Target, SH3 domain-binding glutamic acid-rich-like protein: MVIKVYFSSVTGIPEVNSRQKLLYSILETKQIKYAIVDVSQDSNKDEKEYMIKYATQSGGTKSQPNPEVPFTPQIFNDGVYCGDYNSFEVANELGTLKEFLKING

Starting antibody Fv, numbered sequentially along each chain: VH: QVQLVQSGAEVKKPGASVKVSCKASGYSITSHFMGWFRQAPGQGLEWIGDILVKPGLKNYNEIFKGKATMTADTSTNTAYMELSSLRSEDTAVYYCSRFGLGEKTDYWGQGTLVTVSS VL: DIQMTQRPDSLSASVGDRVTMSCKSSQSLSFSDFNKNLLTWYQQKPGQPPKLLIYWASNRASGVPDRFSGSGSGTDFTFTISSLQPEDIATYYCQNIFDYPETFGQGTKVEIK

Structure prediction before any mutation:
């Protein structure tokens, strides 16, 4: 079981930068193991295409509420889509983060 | 119980390098972002960057890219920040810091004075 | 870069006074539908590192006395000490944590009359 976070090291969008930092802080604080994929790197082109195909939540921002390509971060577990940052934040606030991440104990 | 202890003061000449250490106890440095800051004498605080050791993320203030290098040694639970090509305007107290969202508080090293003089 | 402007640069007040100071950002720090504002307030006493008082604009850090509070949203933020104590002599900084670089205001120095 591998939680995989798709992120971008080159965004130019403050809200996306903040989401990525908060996501990592929460995952580390809760000691959830994960791997990352930087979709801005050419070597990760296939992983980026996978994220675009299966991430059904846009990750939209105030300035770009409906992006043509899903904004990062996007979270998967063993290739199964979990959601974007907003869905992650809701699950964390409600105490249902393990269900969101599809972690079956 | 979380504590960050930094290396001692340094005096350097222009053009030299300095490596400031920040030894953590009470937690693993892999579990939180570690921030680096500086404060010139009589001045405000300046953000240098931060590092998350696992998964290996580093974010630098653009003005420090190519000048500052953040690293960590997990076997000694110690973070490092190296400054190269030192100039007199790099004279400052340098801090490491960690925020704990679950703990709702921060932890700071005691500061390391780096003096660059000719 | 997001510019952070604090007012006033310094103030002097008596023990027991209500003290307020402002922090304005050049861009909105508002984040997500949960009305989170990614702004932090610190206290720094001479010769010491900064200490976190308020995170996300209005959340008091662990162990911080009730007399310290933060409010505001978007670009306009206020930090308040409801009843100034002698140990509150310090410089107070706001910091943008919304976007890189995580810039600071220039600080507000608080002194006792």
């Amino acid at each position: 079981m591998v939680i995989k976070v798709y992120f971008s090291s080159v965004t130019g969008i403050p809200e996306v930068n903040s989401r990525q930092k908060l996501l990592y802080s929460i995952l580390e604080t809760k000691q959830i193991k994960y791997a990352i994929v930087d979709v801005s790197q050419d070597s990760n082109k296939d992983e980026k295409e996978y994220m675009i195909k299966y991430a059904t939540q846009s990750g939209g921002t105030k300035s770009q509420p409906n992006p043509e390509v899903p904004f990062t971060p996007q979270i998967f577990n063993d290739g199964v889509y979990c959601g974007d940052y907003n869905s992650f934040e809701v699950a964390n606030e409600l105490g249902t983060l393990k269900e969101f991440l599809k972690i079956n104990g | 119980q979380v504590q960050l202890v930094q290396s001692g003061a340094e005096v350097k000449k222009p053009g030299a390098s300095v490596k400031v250490s920040c030894k953590a106890s009470g937690y693993s440095i892999t579990s939180h972002f570690m921030g680096w800051f500086r404060q010139a004498p009589g001045q405000g605080l300046e953000w240098i960057g931060d590092i998350l050791v696992k998964p290996g993320l580093k974010n630098y203030n653009e003005i420090f890219k190519g000048k500052a290098t953040m690293t960590a040694d997990t076997s000694t639970n110690t973070a490092y920040m190296e400054l190269s090509s030192l100039r007199s305007e790099d004279t400052a107290v340098y801090y490491c810091s960690r925020f704990g969202l679950g703990e709702k508080t921060d932890y700071w090293g005691q500061g390391t004075l780096v003096t660059v003089s000719s | 870069d997001i510019q952070m402007t604090q007012r006033p640069d310094s103030l002097s007040a008596s023990v027991g006074d209500r003290v307020t100071m402002s922090c304005k950002s050049s861009q909105s720090l508002s984040f997500s539908d949960f009305n989170k504002n990614l702004l932090t307030w610190y206290q720094q006493k001479p010769g010491q590192p900064p200490k976190l008082l308020i995170y996300w604009a209005s959340n008091r850090a662990s162990g911080v006395p009730d007399r310290f509070s933060g409010s505001g949203s978007g670009t306009d933020f206020t930090f308040t000490i409801s009843s100034l104590q002698p140990e509150d002599i310090a410089t107070y900084y706001c910091q943008n944590i919304f976007d890189y670089p995580e810039t600071f205001g220039q600080g507000t120095k608080v002194e006792i009359k």

None of these antibodies has been made or assayed, so every structure and every effect on binding is a prediction.

## Candidate 1: light S32D and L38Q

Two replacements are made together in light CDR1, S32D and L38Q. In the starting sequence, light Ser32 forms a hydrogen bond with target Glu89, and light Leu38 rests against target Leu22.

The modelled interface deteriorates sharply, and the starting sequence remains the parent. The candidate cannot be placed on the target with confidence, so its contacts are unknown. Aspartate could repel Glu89, and glutamine puts a polar group where two leucines met, but either replacement or both could be responsible.

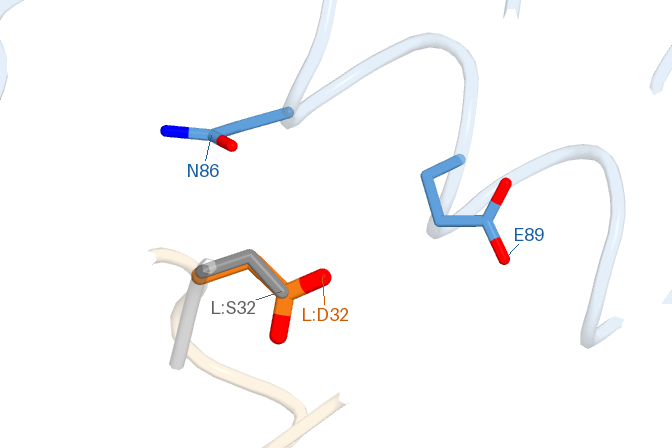
Light S32D near target Asn86 and Glu89, with the old side chain in gray, the new one in orange and target residues in blue. The close-ups each come from a single predicted structure, whose polar contacts are dashed; the description keeps to bonds found in a majority of the models.

## Candidate 2: heavy E103L

The replacement E103L puts leucine into heavy CDR3, where Glu103 has no consistent contact with the target.

This candidate outperforms the parent sequence in silico and takes its place. Heavy Leu103 lies against target Lys21 and Leu22, neighbors on a helix. Contacts also appear elsewhere: heavy Leu101 meets target Thr29, and light Ser32 makes a backbone hydrogen bond with target Glu15. Leucine probably suits this spot because Leu22 and the hydrocarbon stem of Lys21 offer a nonpolar surface, which a carboxylate is poorly equipped to cover.

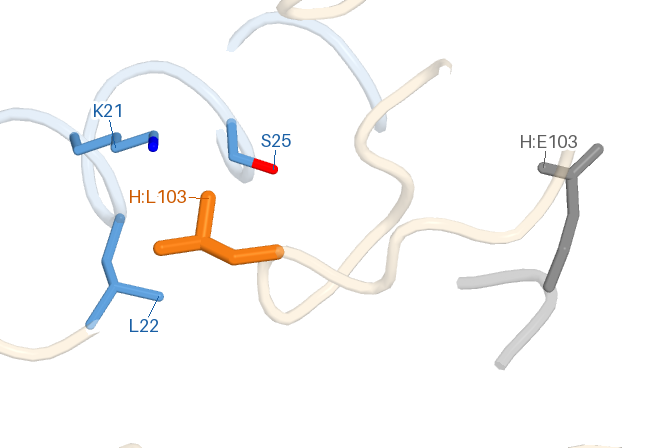
Heavy E103L with target Lys21, Leu22 and Ser25, the old binder overlaid on the new pose.

## Candidate 3: light F31N

In light CDR1, F31N exchanges an aromatic ring for a small amide. Light Phe31 nestles among target Glu15, Ser18, Arg19, Leu22 and Tyr85, all in helices.

The candidate ranks far worse, and the parent sequence is kept. No reliable binding geometry emerges. Asparagine is probably too short and polar for a site that includes a leucine, a tyrosine ring and the carbon stems of charged side chains.

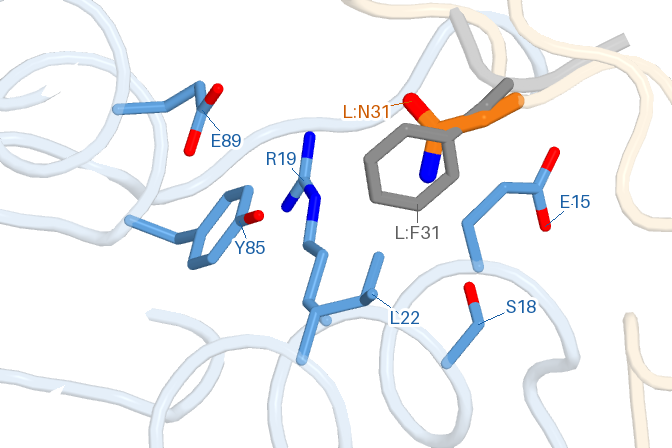
Light F31N among target Glu15, Ser18, Arg19, Leu22, Tyr85 and Glu89.

## Candidate 4: heavy L103E and light F31W

Heavy L103E restores the original glutamate, while light F31W enlarges the aromatic side chain. In the parent sequence, heavy Leu103 covers target Lys21 and Leu22, and light Phe31 sits in the patch around target Arg19 and Tyr85.

The pair is computed to be strongly unfavorable and is dropped. Its placement on the target is too uncertain to read. Undoing the leucine presumably costs something, but the starting antibody docks with Glu103, which suggests that Trp31 adds a problem of its own, perhaps through its bulk. Tryptophan is not tested alone against this parent sequence.

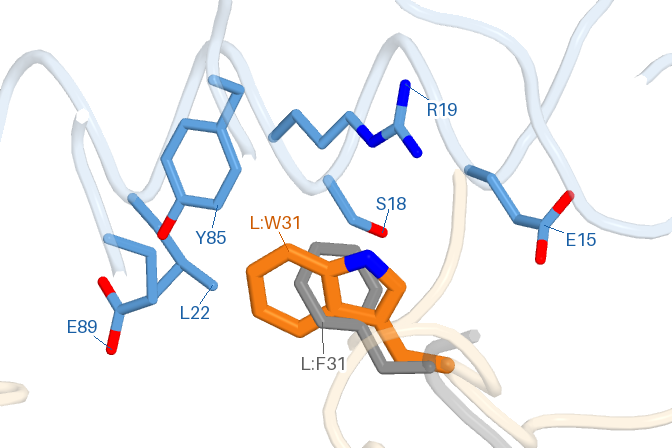
Light F31W with target Glu15, Ser18, Arg19, Leu22, Tyr85 and Glu89.

## Candidate 5: heavy D50T

D50T neutralizes a charge in heavy CDR2, where Asp50 forms a salt bridge with target Lys21.

The result is inferior by the score, so Asp50 stays. Heavy Thr50 makes no persistent contact, although light Ile97 gains a backbone hydrogen bond to Lys21. That bond apparently does not make up for the lost ion pair. A lysine enclosed by an interface gives up contact with water, and a nearby carboxylate is a good way to compensate.

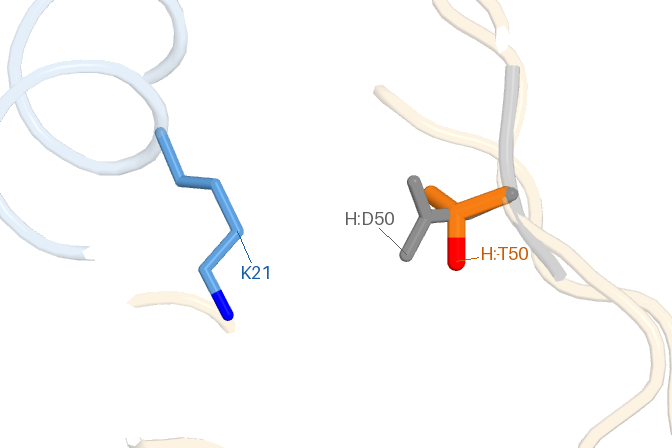
Heavy D50T beside target Lys21.

## Candidate 6: heavy L103W

L103W places the largest aromatic side chain in heavy CDR3, at the position where leucine contacts target Lys21 and Leu22.

In silico, the candidate underperforms by a wide margin, and the parent sequence stands. The prediction fails to settle on a trustworthy complex. Tryptophan is largely nonpolar too, so the likelier difficulty is shape: its rigid double ring may not fit between the loop and the target helix.

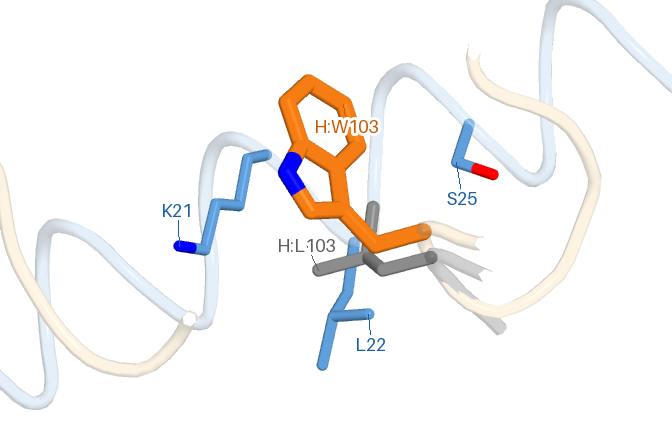
Heavy L103W next to target Lys21, Leu22 and Ser25.

## Candidate 7: heavy F99L and L101P

Heavy CDR3 receives both F99L and L101P. Heavy Phe99 leans on target Lys21, and heavy Leu101 reaches target Ile26 and Thr29.

The modelled interface improves, and both replacements enter the parent sequence. Heavy Leu99 only grazes Lys21, and heavy Pro101 lightly brushes target Ser25 and Thr29. Direct contact becomes lighter, so it does not explain the gain. Proline might hold the loop in a useful shape, or the smaller residue at position 99 might relieve crowding, but their contributions cannot be separated.

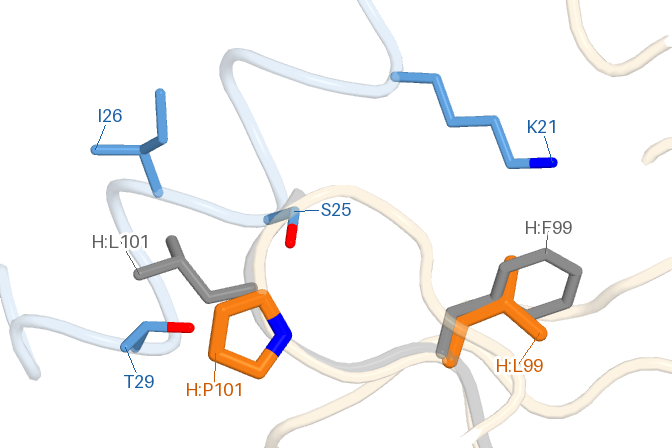
Heavy L101P and F99L with target Lys21, Ser25, Ile26 and Thr29.

## Candidate 8: heavy L52D

L52D introduces an acidic residue into heavy CDR2. The existing Leu52 lies across target Tyr24 and Glu28, about one helical turn apart.

This replacement is computed to be highly unfavorable and is not retained. The antibody no longer has a well-defined position on the target. Aspartate would remove nonpolar cover from the tyrosine ring and bring a negative charge close to Glu28, and both effects plausibly contribute.

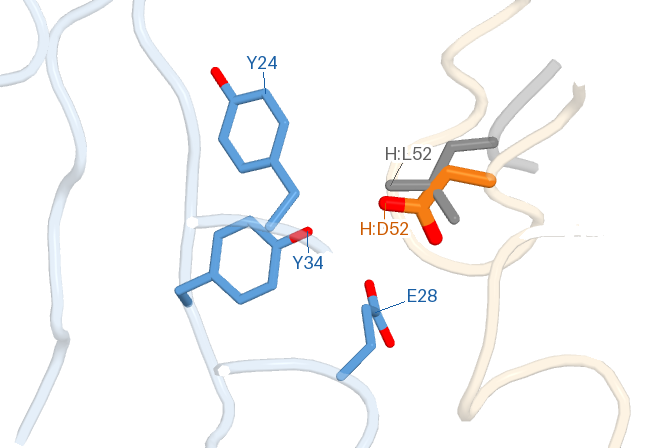
Heavy L52D near target Tyr24, Glu28 and Tyr34.

## Candidate 9: heavy G100W

With G100W, a large side chain is added to heavy CDR3 where there was none. Heavy Gly100 makes only glancing contact with target Ser25.

The candidate ranks far below the parent sequence, which is unchanged. There is no dependable model of its contacts. Glycine may be needed because the loop passes close to the helix, or because it adopts backbone angles that other residues resist. A residue with little contact does not necessarily mark free space.

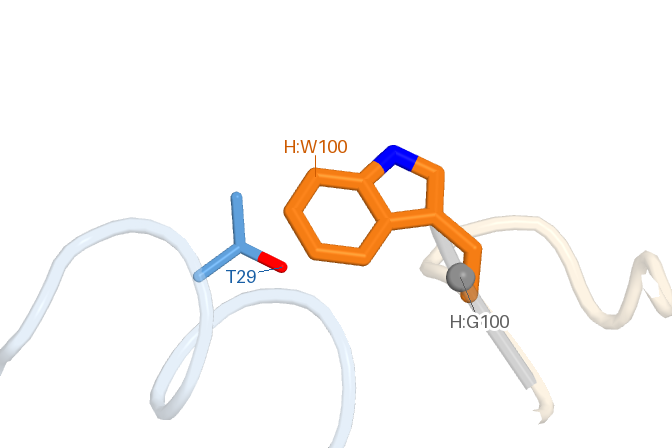
Heavy G100W with target Thr29.

## Candidate 10: heavy L103F

L103F tries a single aromatic ring in place of the heavy-chain leucine that meets target Lys21 and Leu22.

By the score, the candidate is greatly inferior, and Leu103 is kept. As with tryptophan, the docking is uncertain. Leucine now ranks above glutamate and both aromatic residues, which points to a site that favors a nonpolar side chain but has room only for a compact one.

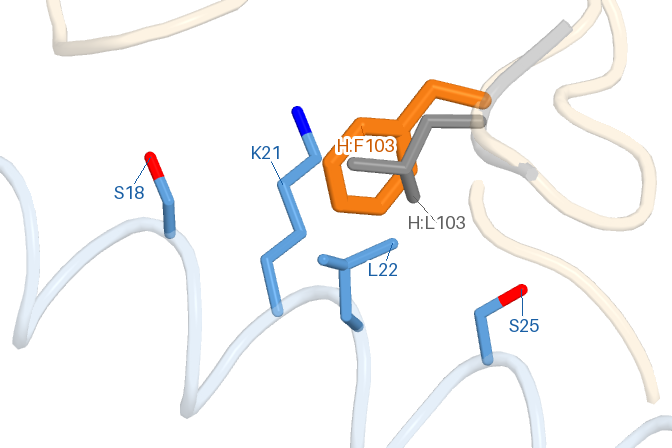
Heavy L103F among target Ser18, Lys21, Leu22 and Ser25.

## Candidate 11: heavy S31R

In heavy CDR1, S31R replaces a short polar side chain with a long basic one. Heavy Ser31 just reaches target Glu28.

The replacement is computed to be favorable, and this candidate becomes the parent sequence. Heavy Arg31 forms a salt bridge with Glu28 and lies along target Gln31, in the loop beyond the helix. Arginine seems to supply both the reach and the complementary charge that serine lacks.

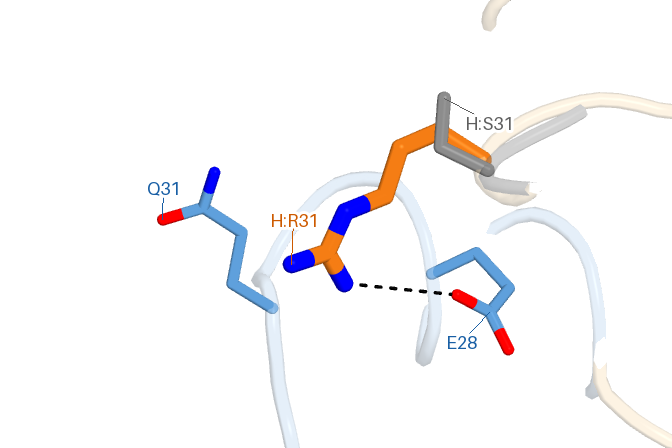
Heavy S31R with target Glu28 and Gln31.

## Candidate 12: light F31L

Light F31L keeps the position nonpolar but removes the ring that contacts target Glu15, Ser18, Arg19, Leu22 and Tyr85.

The candidate ranks about level with the parent sequence, and Phe31 is retained. Light Leu31 keeps only the contact with Glu15, while light Ser32 gains a hydrogen bond to the same residue. That bond may offset some lost packing, though the contacts do not fully explain the tie. Set beside the asparagine and tryptophan candidates, the result suggests that nonpolar character and moderate size matter more here than aromaticity.

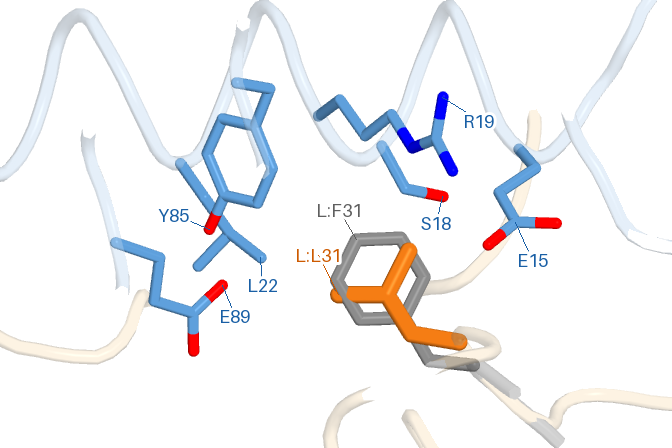
Light F31L among target Glu15, Ser18, Arg19, Leu22, Tyr85 and Glu89.

## Candidate 13: heavy G102D and light F98E

Each CDR3 gains an acidic residue, through heavy G102D and light F98E. Heavy Gly102 skims target Leu22 and Ser25. Light Phe98 rests on target Pro14 and Glu15 and makes a backbone hydrogen bond with target Ser18.

The modelled interface deteriorates severely, and neither replacement is carried forward. Heavy Asp102 finds no lasting partner. Light Glu98 keeps the Pro14 contact and the backbone bond but loses Glu15. Repulsion from Glu15 and disturbance of the heavy-chain loop are both possible causes, and this pair alone cannot distinguish them.

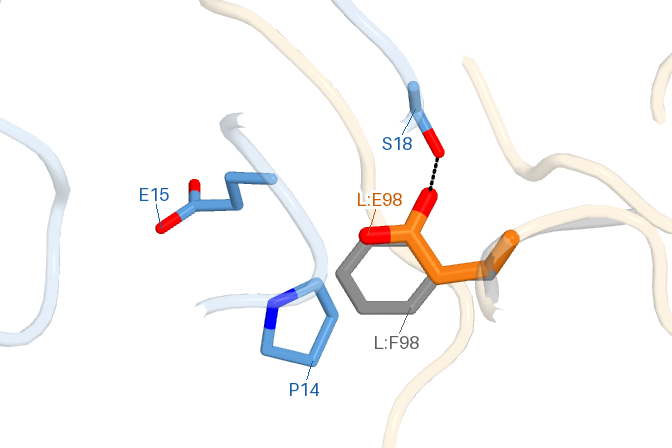
Light F98E with target Pro14, Glu15 and Ser18.

## Candidate 14: light F31L and F98E

Two light-chain phenylalanines change together, as F31L and F98E. Phe31 occupies the patch between target Glu15 and Tyr85, while Phe98 covers target Pro14 and Glu15 and bonds to Ser18 through the backbone.

This combination underperforms in silico, leaving the parent sequence in place. Light Leu31 contacts Glu15 and Arg19, and light Glu98 retains only Pro14. Since F31L alone is roughly neutral, the glutamate is the likelier source of the loss, although the replacements could interact.

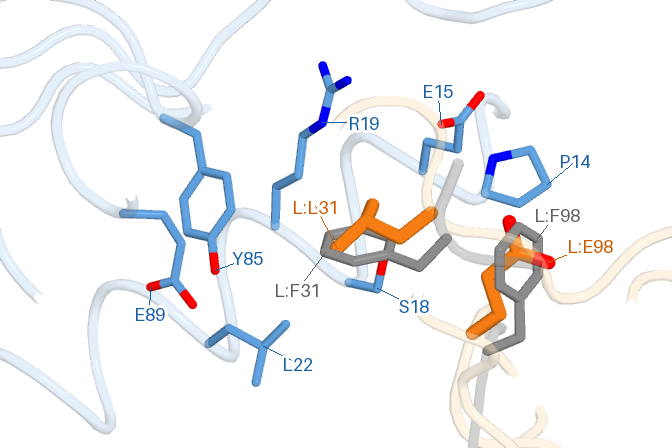
Light F31L and F98E with target Pro14, Glu15, Ser18, Arg19, Leu22, Tyr85 and Glu89.

## Candidate 15: light F98E

Here light F98E is made by itself, removing the ring that lies over target Pro14 and Glu15.

It ranks worse than the parent sequence and is set aside. Light Glu98 preserves the backbone hydrogen bond to target Ser18 but packs against neither Pro14 nor Glu15. An aromatic face probably suits the proline better than a carboxylate does, particularly beside a target glutamate. The decline is smaller than in candidate 13, suggesting that heavy G102D adds a penalty there.

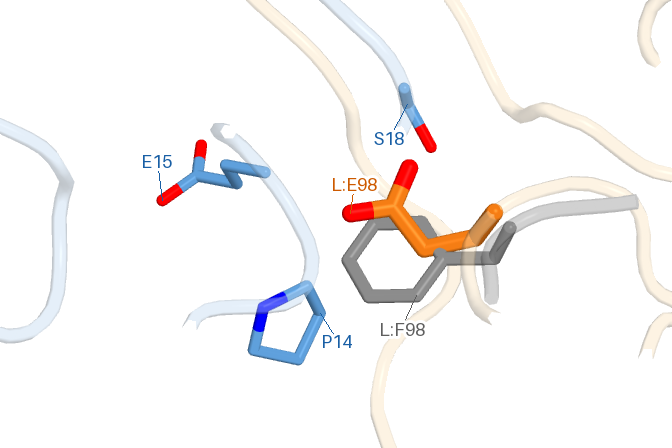
Light F98E near target Pro14, Glu15 and Ser18.

## Candidate 16: heavy F33Y

F33Y adds a hydroxyl group to a ring in heavy CDR1. Heavy Phe33 sits against target Lys21.

The score is essentially unchanged, and the parent sequence keeps Phe33. Heavy Tyr33 makes the same contact with Lys21. The ring appears to do the work, with no evident benefit from the hydroxyl.

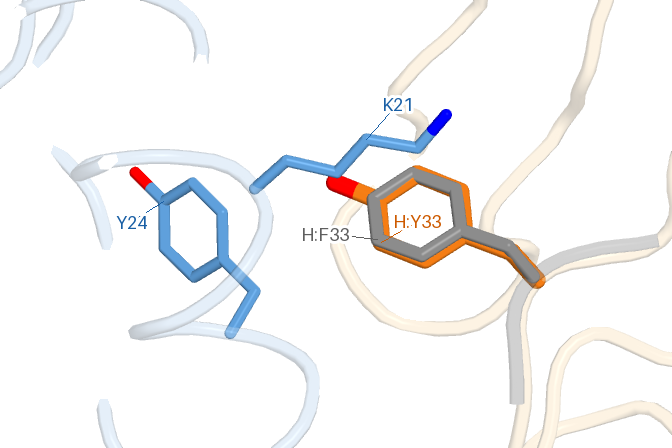
Heavy F33Y with target Lys21 and Tyr24.

## The resulting design and what the target favors

The best design overall is candidate 11, which carries heavy S31R, F99L, L101P and E103L with the original light chain. It ranks far better than the starting antibody, and its interface is predicted with confidence.

Final sequence: VH: QVQLVQSGAEVKKPGASVKVSCKASGYSITRHFMGWFRQAPGQGLEWIGDILVKPGLKNYNEIFKGKATMTADTSTNTAYMELSSLRSEDTAVYYCSRLGPGLKTDYWGQGTLVTVSS VL: DIQMTQRPDSLSASVGDRVTMSCKSSQSLSFSDFNKNLLTWYQQKPGQPPKLLIYWASNRASGVPDRFSGSGSGTDFTFTISSLQPEDIATYYCQNIFDYPETFGQGTKVEIK

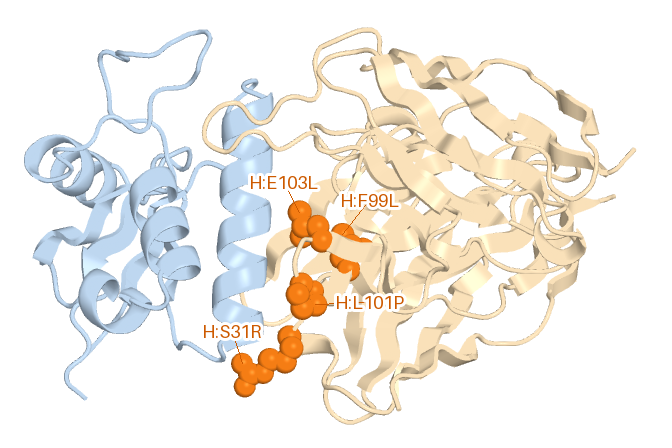
The whole final complex, with the target in pale blue, the binder in pale orange and side chains that differ from the start as orange spheres.

The predictions favor a binder that surrounds target Lys21 with both charge and nonpolar surface. Heavy Asp50 and light Glu102 form salt bridges with it, while heavy Phe33, heavy Leu103 and light Tyr100 pack against it. Heavy position 50 does better with its acid than with threonine, position 33 accepts phenylalanine or tyrosine, and position 103 prefers a compact aliphatic side chain that also covers target Leu22.

Farther along the helix, the models favor leucine at heavy 52 over target Tyr24 and a long basic residue at heavy 31 facing target Glu28. Heavy Leu99 and Pro101 are supported only as a pair. On the light chain, position 31 suits phenylalanine or leucine, and position 98 favors its phenylalanine against target Pro14 and Glu15. Light Phe34 and Lys36 contact target Glu89, and heavy Pro55 and Leu57 reach the target's strands at Ile36 and Phe7, but these positions are not varied.

The predictions disfavor acids near target glutamates, as at heavy 52 and light 98, a small polar residue at light 31, and large aromatic side chains at heavy 100 and 103. Light S32D, L38Q and F31W and heavy G102D also warrant caution, although each appears only alongside another replacement.